Student: What is the target, and where does the binder sit?

Tutor: It is a Crp/Fnr family transcriptional regulator from Micrococcales, possibly just one domain. The site spans several strands, their loops and part of a helix, mixing hydrophobic and charged side chains.

Student: The target sequence is: MDDVTALLAQARADVTAQSTATVAQRVATTLLRLAEKFGQDSSSGATLIQLPLSRTDLAGMTGSTPESVSRVMSQLRKDGIIDSGRRWTAILDGDRLLATVAASA

The starting binder, a nanobody, is: EVQLVESGGGVVQPGGSLRLSCAASGSISNIITMAWYRQAPGKQRELVALIHRSGATVSADSVKGRFTISRVNAKDTVYLQMNSLRPEDTALYYCYMRQQRPGGEVDYWGQGTLVTVSS

Tutor: Numbering runs sequentially along each chain, without an antibody scheme. Every structure and binding outcome here is computed, and none is measured. Each step mutates the binder's current lead, initially this starting design, and is compared with it.

Student: Step 1 is H52F, T57L and R98Y. On the target, H52 touches D83 and L92, T57's backbone hydrogen-bonds to S42 and S44, and R98 salt-bridges D83 near R77. What is the expected effect?

Tutor: Binding is expected to diminish greatly, and no reliable pose emerges. Losing the salt bridge or crowding CDR2 could contribute.

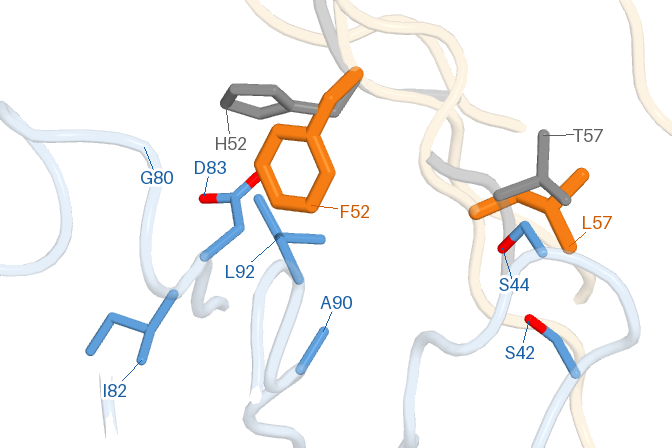
H52F and T57L overlaid on the earlier pose near target S42, S44, D83 and L92, with old side chains gray, new ones orange and target residues blue. The close-ups each come from a single predicted structure, whose polar contacts are dashed; only those that persist from model to model count as bonds in the text.

Student: Step 2 is L50T and A56V in CDR2, where L50 rests against target W88 and A56 against target L92. True or false: they weaken binding.

Tutor: False, predicted binding strengthens, making this the current lead. Both contacts persist, and binder H52 and R53 gain hydrogen bonds to the backbone of target R77 and K78, though T57 and V58 lose some contacts. The size changes may let CDR2 settle closer to the helix.

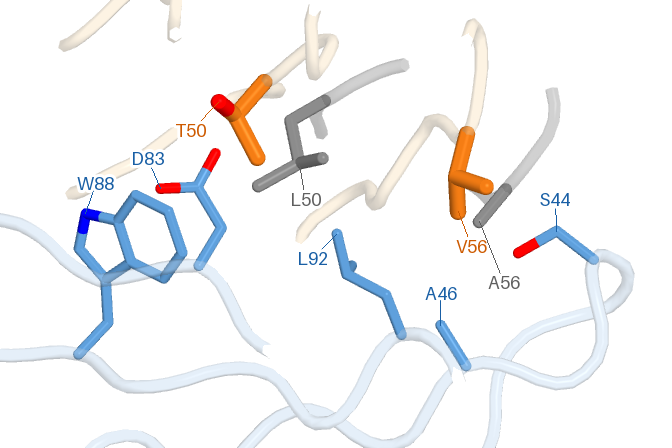
L50T and A56V beside target D83, W88 and L92.

Student: Step 3 is T33K and T57S. T33 in CDR1 hydrogen-bonds to target D83, and T57's backbone to target S44. Is this a gain in affinity?

Tutor: No, predicted affinity falls sharply, with no dependable pose. Lysine complements aspartate in charge, but may be too long here and repelled by target R77.

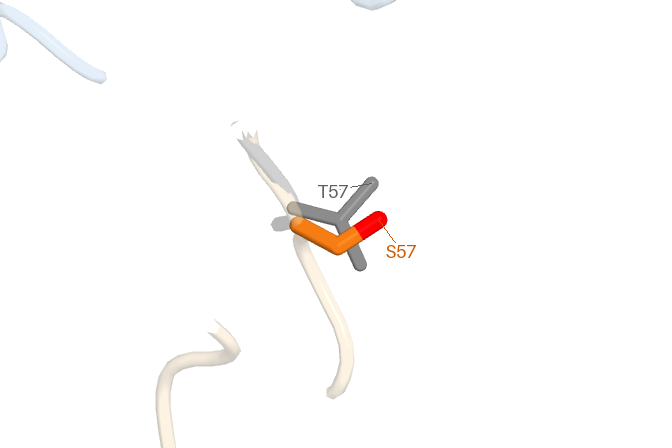
T57S overlaid on the earlier pose, with no target residue close enough to draw.

Student: Step 4 is V56Q and E105I. V56 touches target L92, while E105 in CDR3 salt-bridges target R77 and hydrogen-bonds to S74. Do they improve binding?

Tutor: No, predicted binding is much worse, and the placement is uncertain. Isoleucine cannot make either polar link, and glutamine probably suits a leucine neighbor less well.

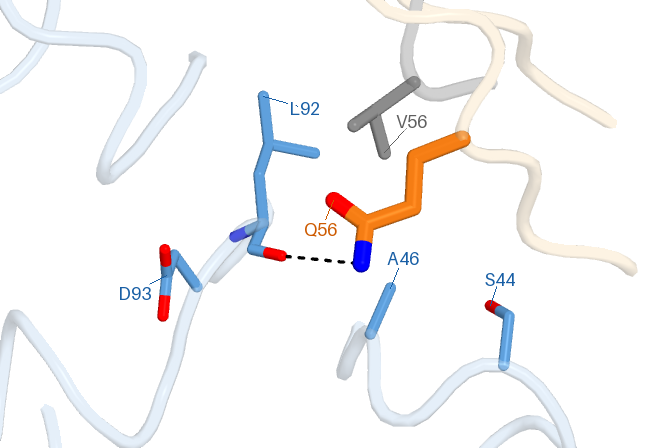
V56Q near target S44, A46 and L92.

Student: Step 5 is T50L and E105T. T50 lies against target W88, and E105 holds target S74 and R77. What happens to binding?

Tutor: It is predicted to get far weaker, without a settled pose. Leucine gives a plausible pose in the starting design, so the lost charge is a suspect, though both mutations could matter.

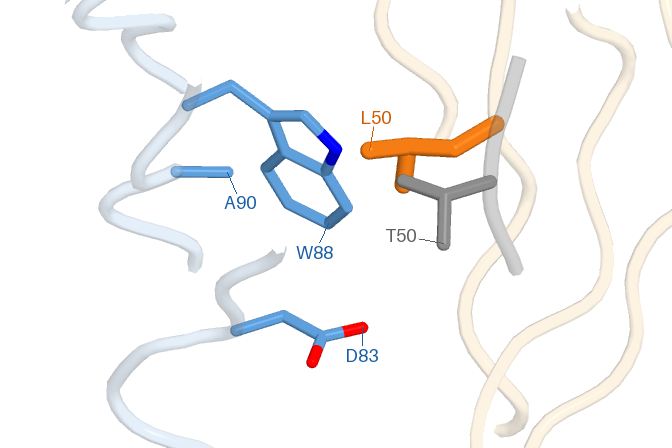
T50L near target D83, W88 and A90.

Student: Step 6 is H52N, V56I and R98T. H52 bonds to target R77's backbone and touches D83 and L92, V56 also meets L92, and R98 bonds to target D83 and S84. What effect is expected?

Tutor: A large predicted loss. N52 and I56 only graze the target, T98 has no lasting contact, and binder T33 and R53 lose their hydrogen bonds. New contacts around target S42 and Q50 apparently cannot offset the loosened grip on D83 and the helix.

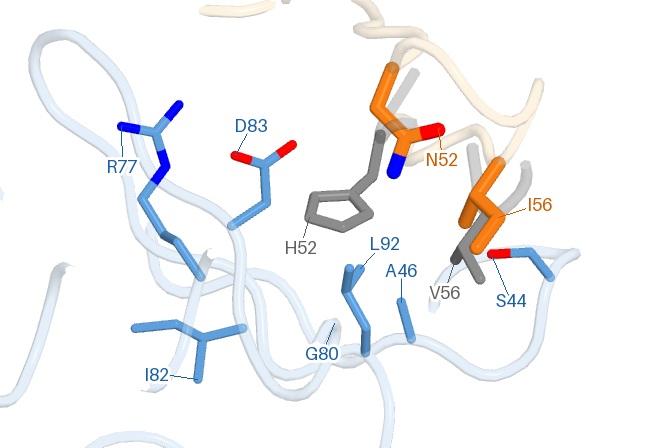
H52N and V56I near target R77, D83 and L92.

Student: Step 7 is T57V, Q100N and E105A. T57's backbone bonds to target S44, Q100 brushes target S74, and E105 engages S74 and R77. True or false: binding weakens.

Tutor: True, it is predicted to be far weaker, with no trustworthy pose. Valine keeps threonine's shape without its hydroxyl, but the clearest chemical loss is the salt bridge.

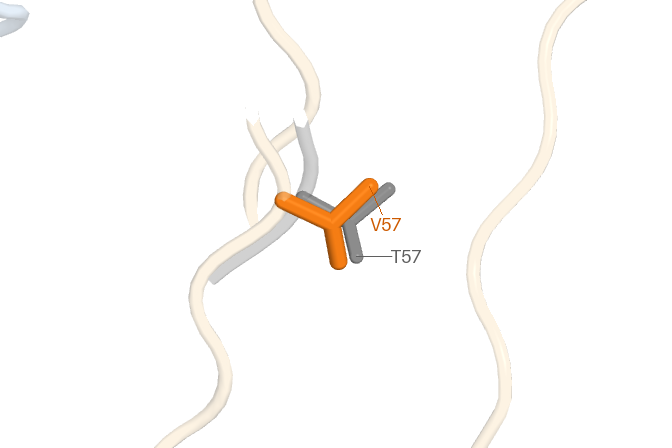
T57V overlaid on the earlier pose, with no target residue within drawing range.

Student: Step 8 is S59L and R98G. S59 skims target L48, while R98 salt-bridges target D83, bonds to S84's backbone and lies against R77. Does affinity rise?

Tutor: Yes, predicted affinity improves, and this becomes the current lead. G98 makes no stable contact, but L59's backbone bonds to target S42, and binder T33 gains a bond to target R77. Better CDR2 seating, or relief of repulsion between the arginines, may offset the lost salt bridge.

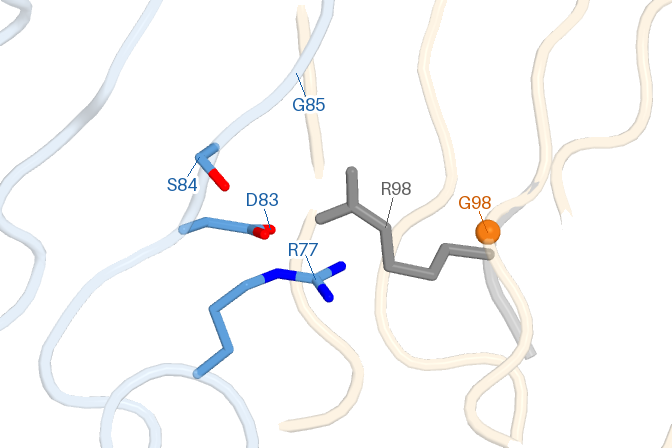
R98G near target R77, D83 and S84.

Student: Step 9 is T33Y and E105L. T33 hydrogen-bonds to target R77 and D83, and E105 pairs with R77. Do they improve binding?

Tutor: No, modelled binding is much worse, and no convincing pose appears. Tyrosine may crowd a tight polar spot, while leucine leaves R77 without its acidic partner.

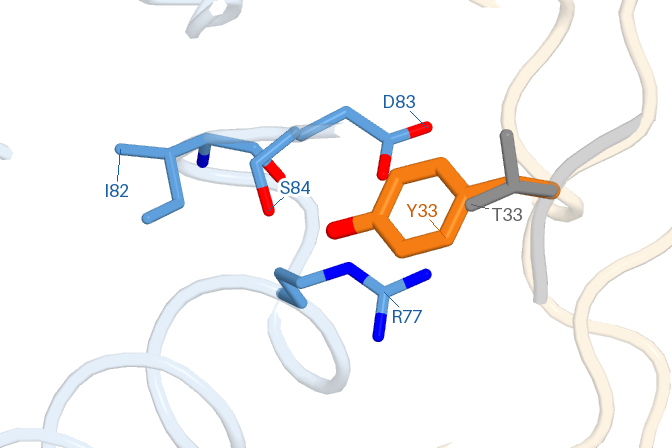
T33Y overlaid on the earlier pose near target R77, D83 and S84.

Student: Step 10 is T33S, G98R and V106T. T33 bonds to target R77 and D83, while G98 and V106 have no persistent contact. What happens?

Tutor: Predicted binding improves, and all three carry into the current lead. S33 keeps the D83 bond, R98 regains its links to D83 and S84, and T106 stays off the target. Binder T50 also bonds to D83, and T57 adds a bond to target S44, although framework Y37 loses some contacts. A fuller polar network around D83 plausibly helps, but no mutation can be credited alone.

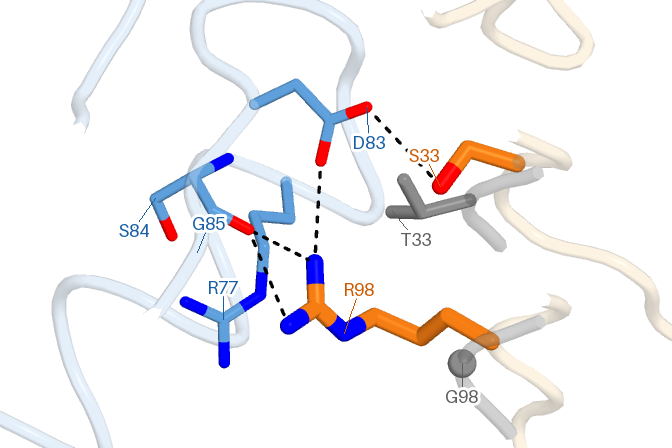
G98R and T33S around target R77, D83 and S84.

Student: Step 11 is S33D and L59F. S33 bonds to target D83, and L59 touches target S43 while its backbone bonds to S42. What is the expected effect?

Tutor: Binding is expected to drop steeply, leaving the pose unresolved. Aspartate probably repels D83, and phenylalanine may be too bulky.

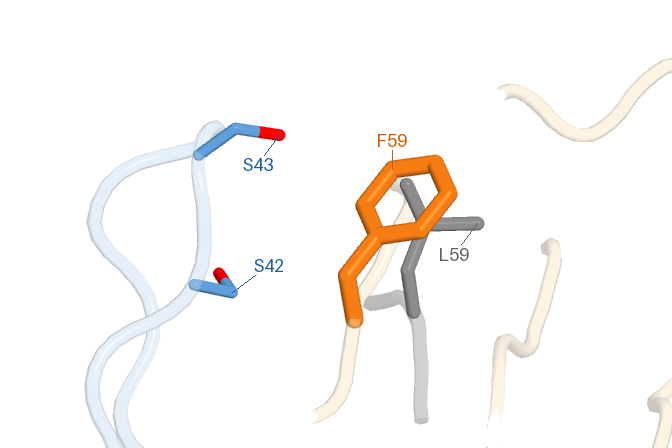
L59F beside target S42 and S43.

Student: Step 12 is S33Y and T57D. S33 bonds to target D83, and T57 now uses both backbone and side chain to bond to target S43 and S44. True or false: binding weakens.

Tutor: True, by a wide predicted margin, with no reliable pose. Tyrosine may again crowd D83, and aspartate lacks threonine's hydroxyl donor.

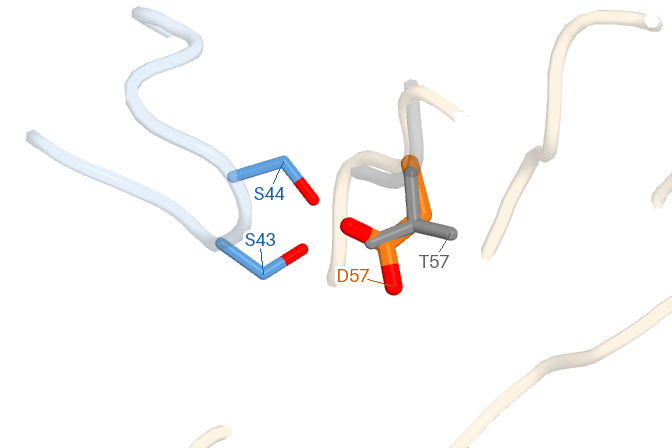
T57D overlaid on the earlier pose beside target S43 and S44.

Student: Step 13 is L59P, Q100L and E105S. On the target, L59 meets S42 and S43, Q100 leans on K78, and E105 holds S74 and R77. Is this an affinity gain?

Tutor: No, predicted affinity falls heavily, and the placement is unclear. Proline lacks a backbone NH and could distort CDR2, while serine cannot form the salt bridge.

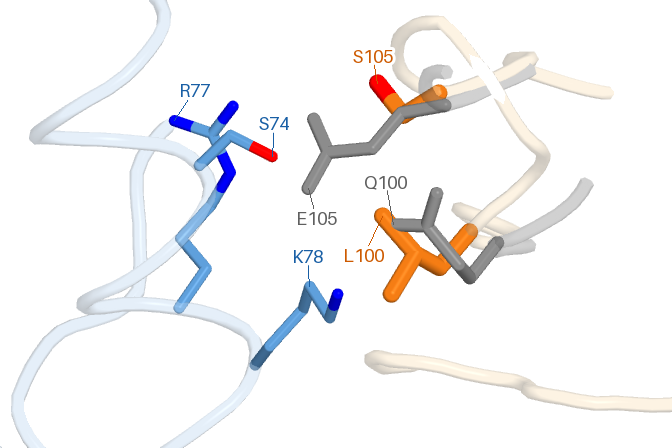
Q100L and E105S overlaid on the earlier pose near target S74, R77 and K78.

Student: Step 14 is T57I, V58I and Q100W. T57 bonds to target S43 and S44, V58 nestles against target L48 and A90, and Q100 touches target K78. Do they improve binding?

Tutor: No, predicted binding is far worse, without a dependable pose. All three add bulk, which may not fit, and T57's hydroxyl disappears.

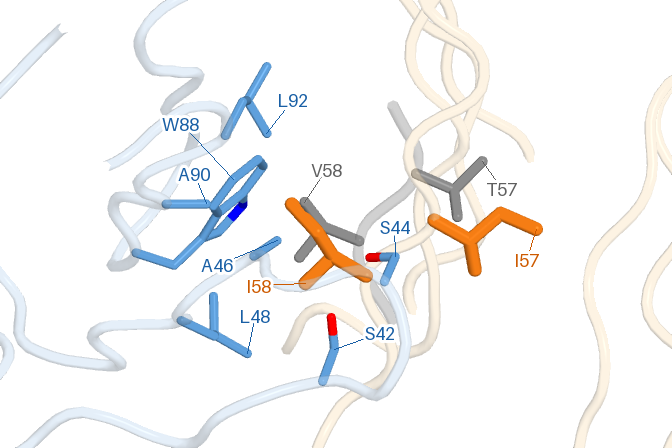
T57I and V58I near target S44, L48 and A90.

Student: Step 15 is T50L, V56S and L59S. On the target, T50 bonds to D83 and touches W88, V56 meets L92, and L59 contacts S42 and S43. What happens?

Tutor: Predicted binding gets much weaker. L50 and S56 still reach W88 and L92, but position 50's D83 bond goes, and S59 only brushes target Q40 and L48. Binder I32 and H52 lose hold of target R77, suggesting a shift away from the helix despite added strand contacts.

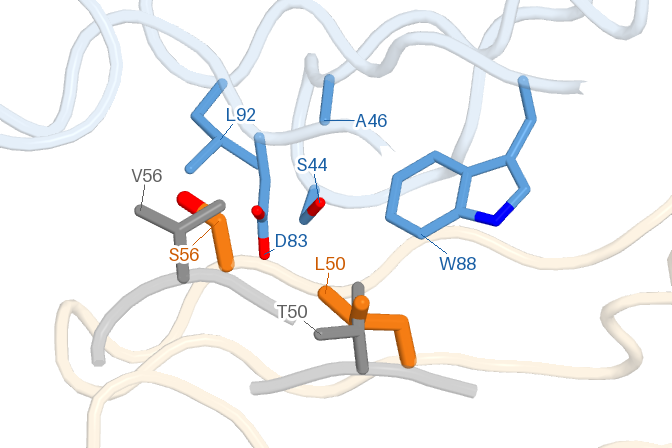
T50L and V56S near target D83, W88 and L92.

Student: Step 16 is T57S, V58I and E105P. T57 bonds to target S43 and S44, V58 contacts target L48 and A90, and E105 engages target S74 and R77. What effect is expected?

Tutor: A severe predicted loss, with no settled pose. The CDR2 changes are conservative, so suspicion falls on proline, which removes the charge and constrains CDR3.

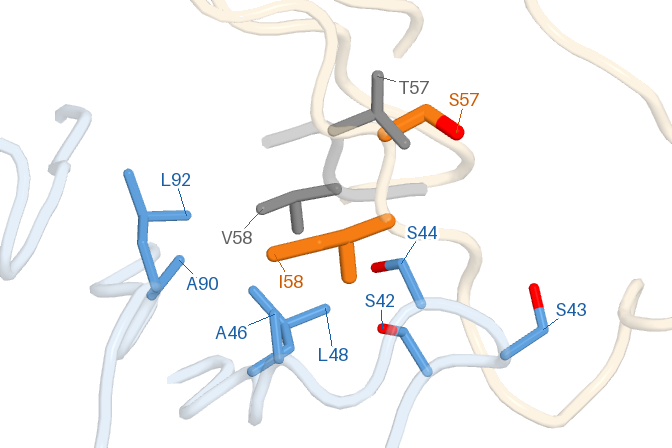
T57S and V58I near target S43, S44, L48 and A90.

Student: Step 17 is T57S, V58M and E105G, changing those same contacts with the target's serines, L48, A90 and R77. True or false: binding weakens.

Tutor: True, it is predicted to be much weaker, and the pose is uncertain. Flexible glycine also goes with a large loss, which fits a missing charge, although the CDR2 changes could contribute.

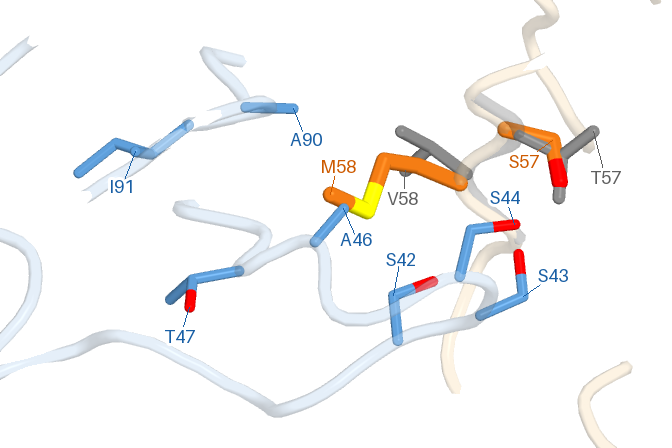
T57S and V58M overlaid on the earlier pose near target S43, S44 and A90.

Student: Step 18 is S33N and T57D. S33 bonds to target D83, and T57 to target S43 and S44. Does affinity increase?

Tutor: No, predicted affinity drops greatly, with no credible pose. Asparagine can donate a hydrogen bond but may be too long, and T57D, shared with step 12, could also be responsible.

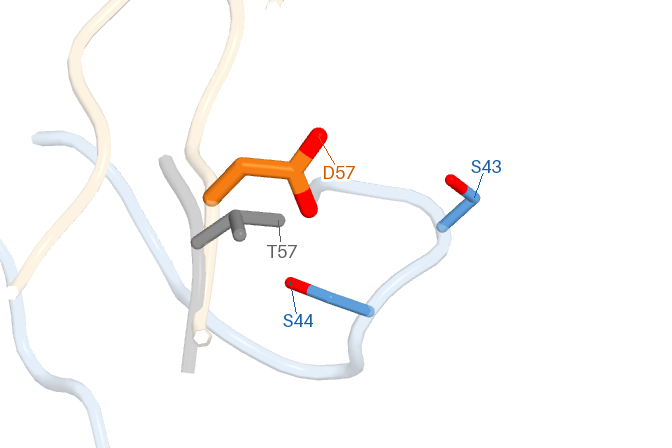
T57D next to target S43 and S44.

Student: Which design comes out best?

Tutor: The lead from step 10, carrying T33S, L50T, A56V, S59L and V106T. Its predicted binding is far better than the start's, and its interface is modelled with confidence.

Its sequence is: EVQLVESGGGVVQPGGSLRLSCAASGSISNIISMAWYRQAPGKQRELVATIHRSGVTVLADSVKGRFTISRVNAKDTVYLQMNSLRPEDTALYYCYMRQQRPGGETDYWGQGTLVTVSS

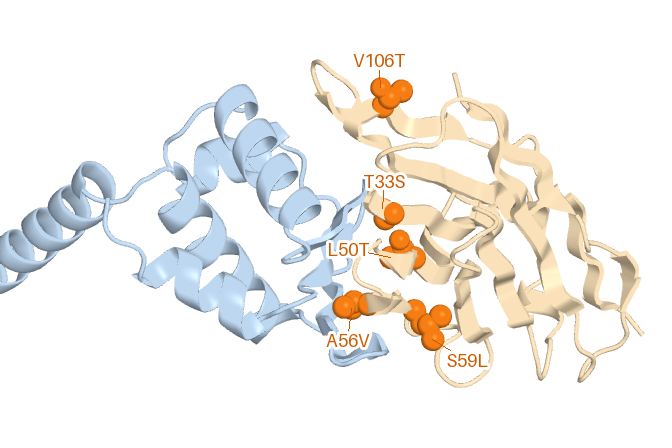
The final complex, with the target pale blue, the binder pale orange and side chains that differ from the start as orange spheres.

Student: What does this target want from a binder?

Tutor: The predictions favor small hydroxyl side chains at binder 33 and 50 around target D83. R98 joins them, though one improved design does without it. Toward the helix, they favor E105 pairing with target R77, and H52 and R53 bonding to its backbone.

Along CDR2, they favor T57 and L59 against the target's serine stretch, and compact V56 and V58 against target L92, L48 and A90. Framework Y37 and L47 meet target W88, and Q44 bonds to R87, but these go unvaried.

Avoid large or charged residues at 33, and replacing T57 or E105. Every variant with such a change is predicted to bind far worse, though each carries other mutations, so the individual blame remains an inference.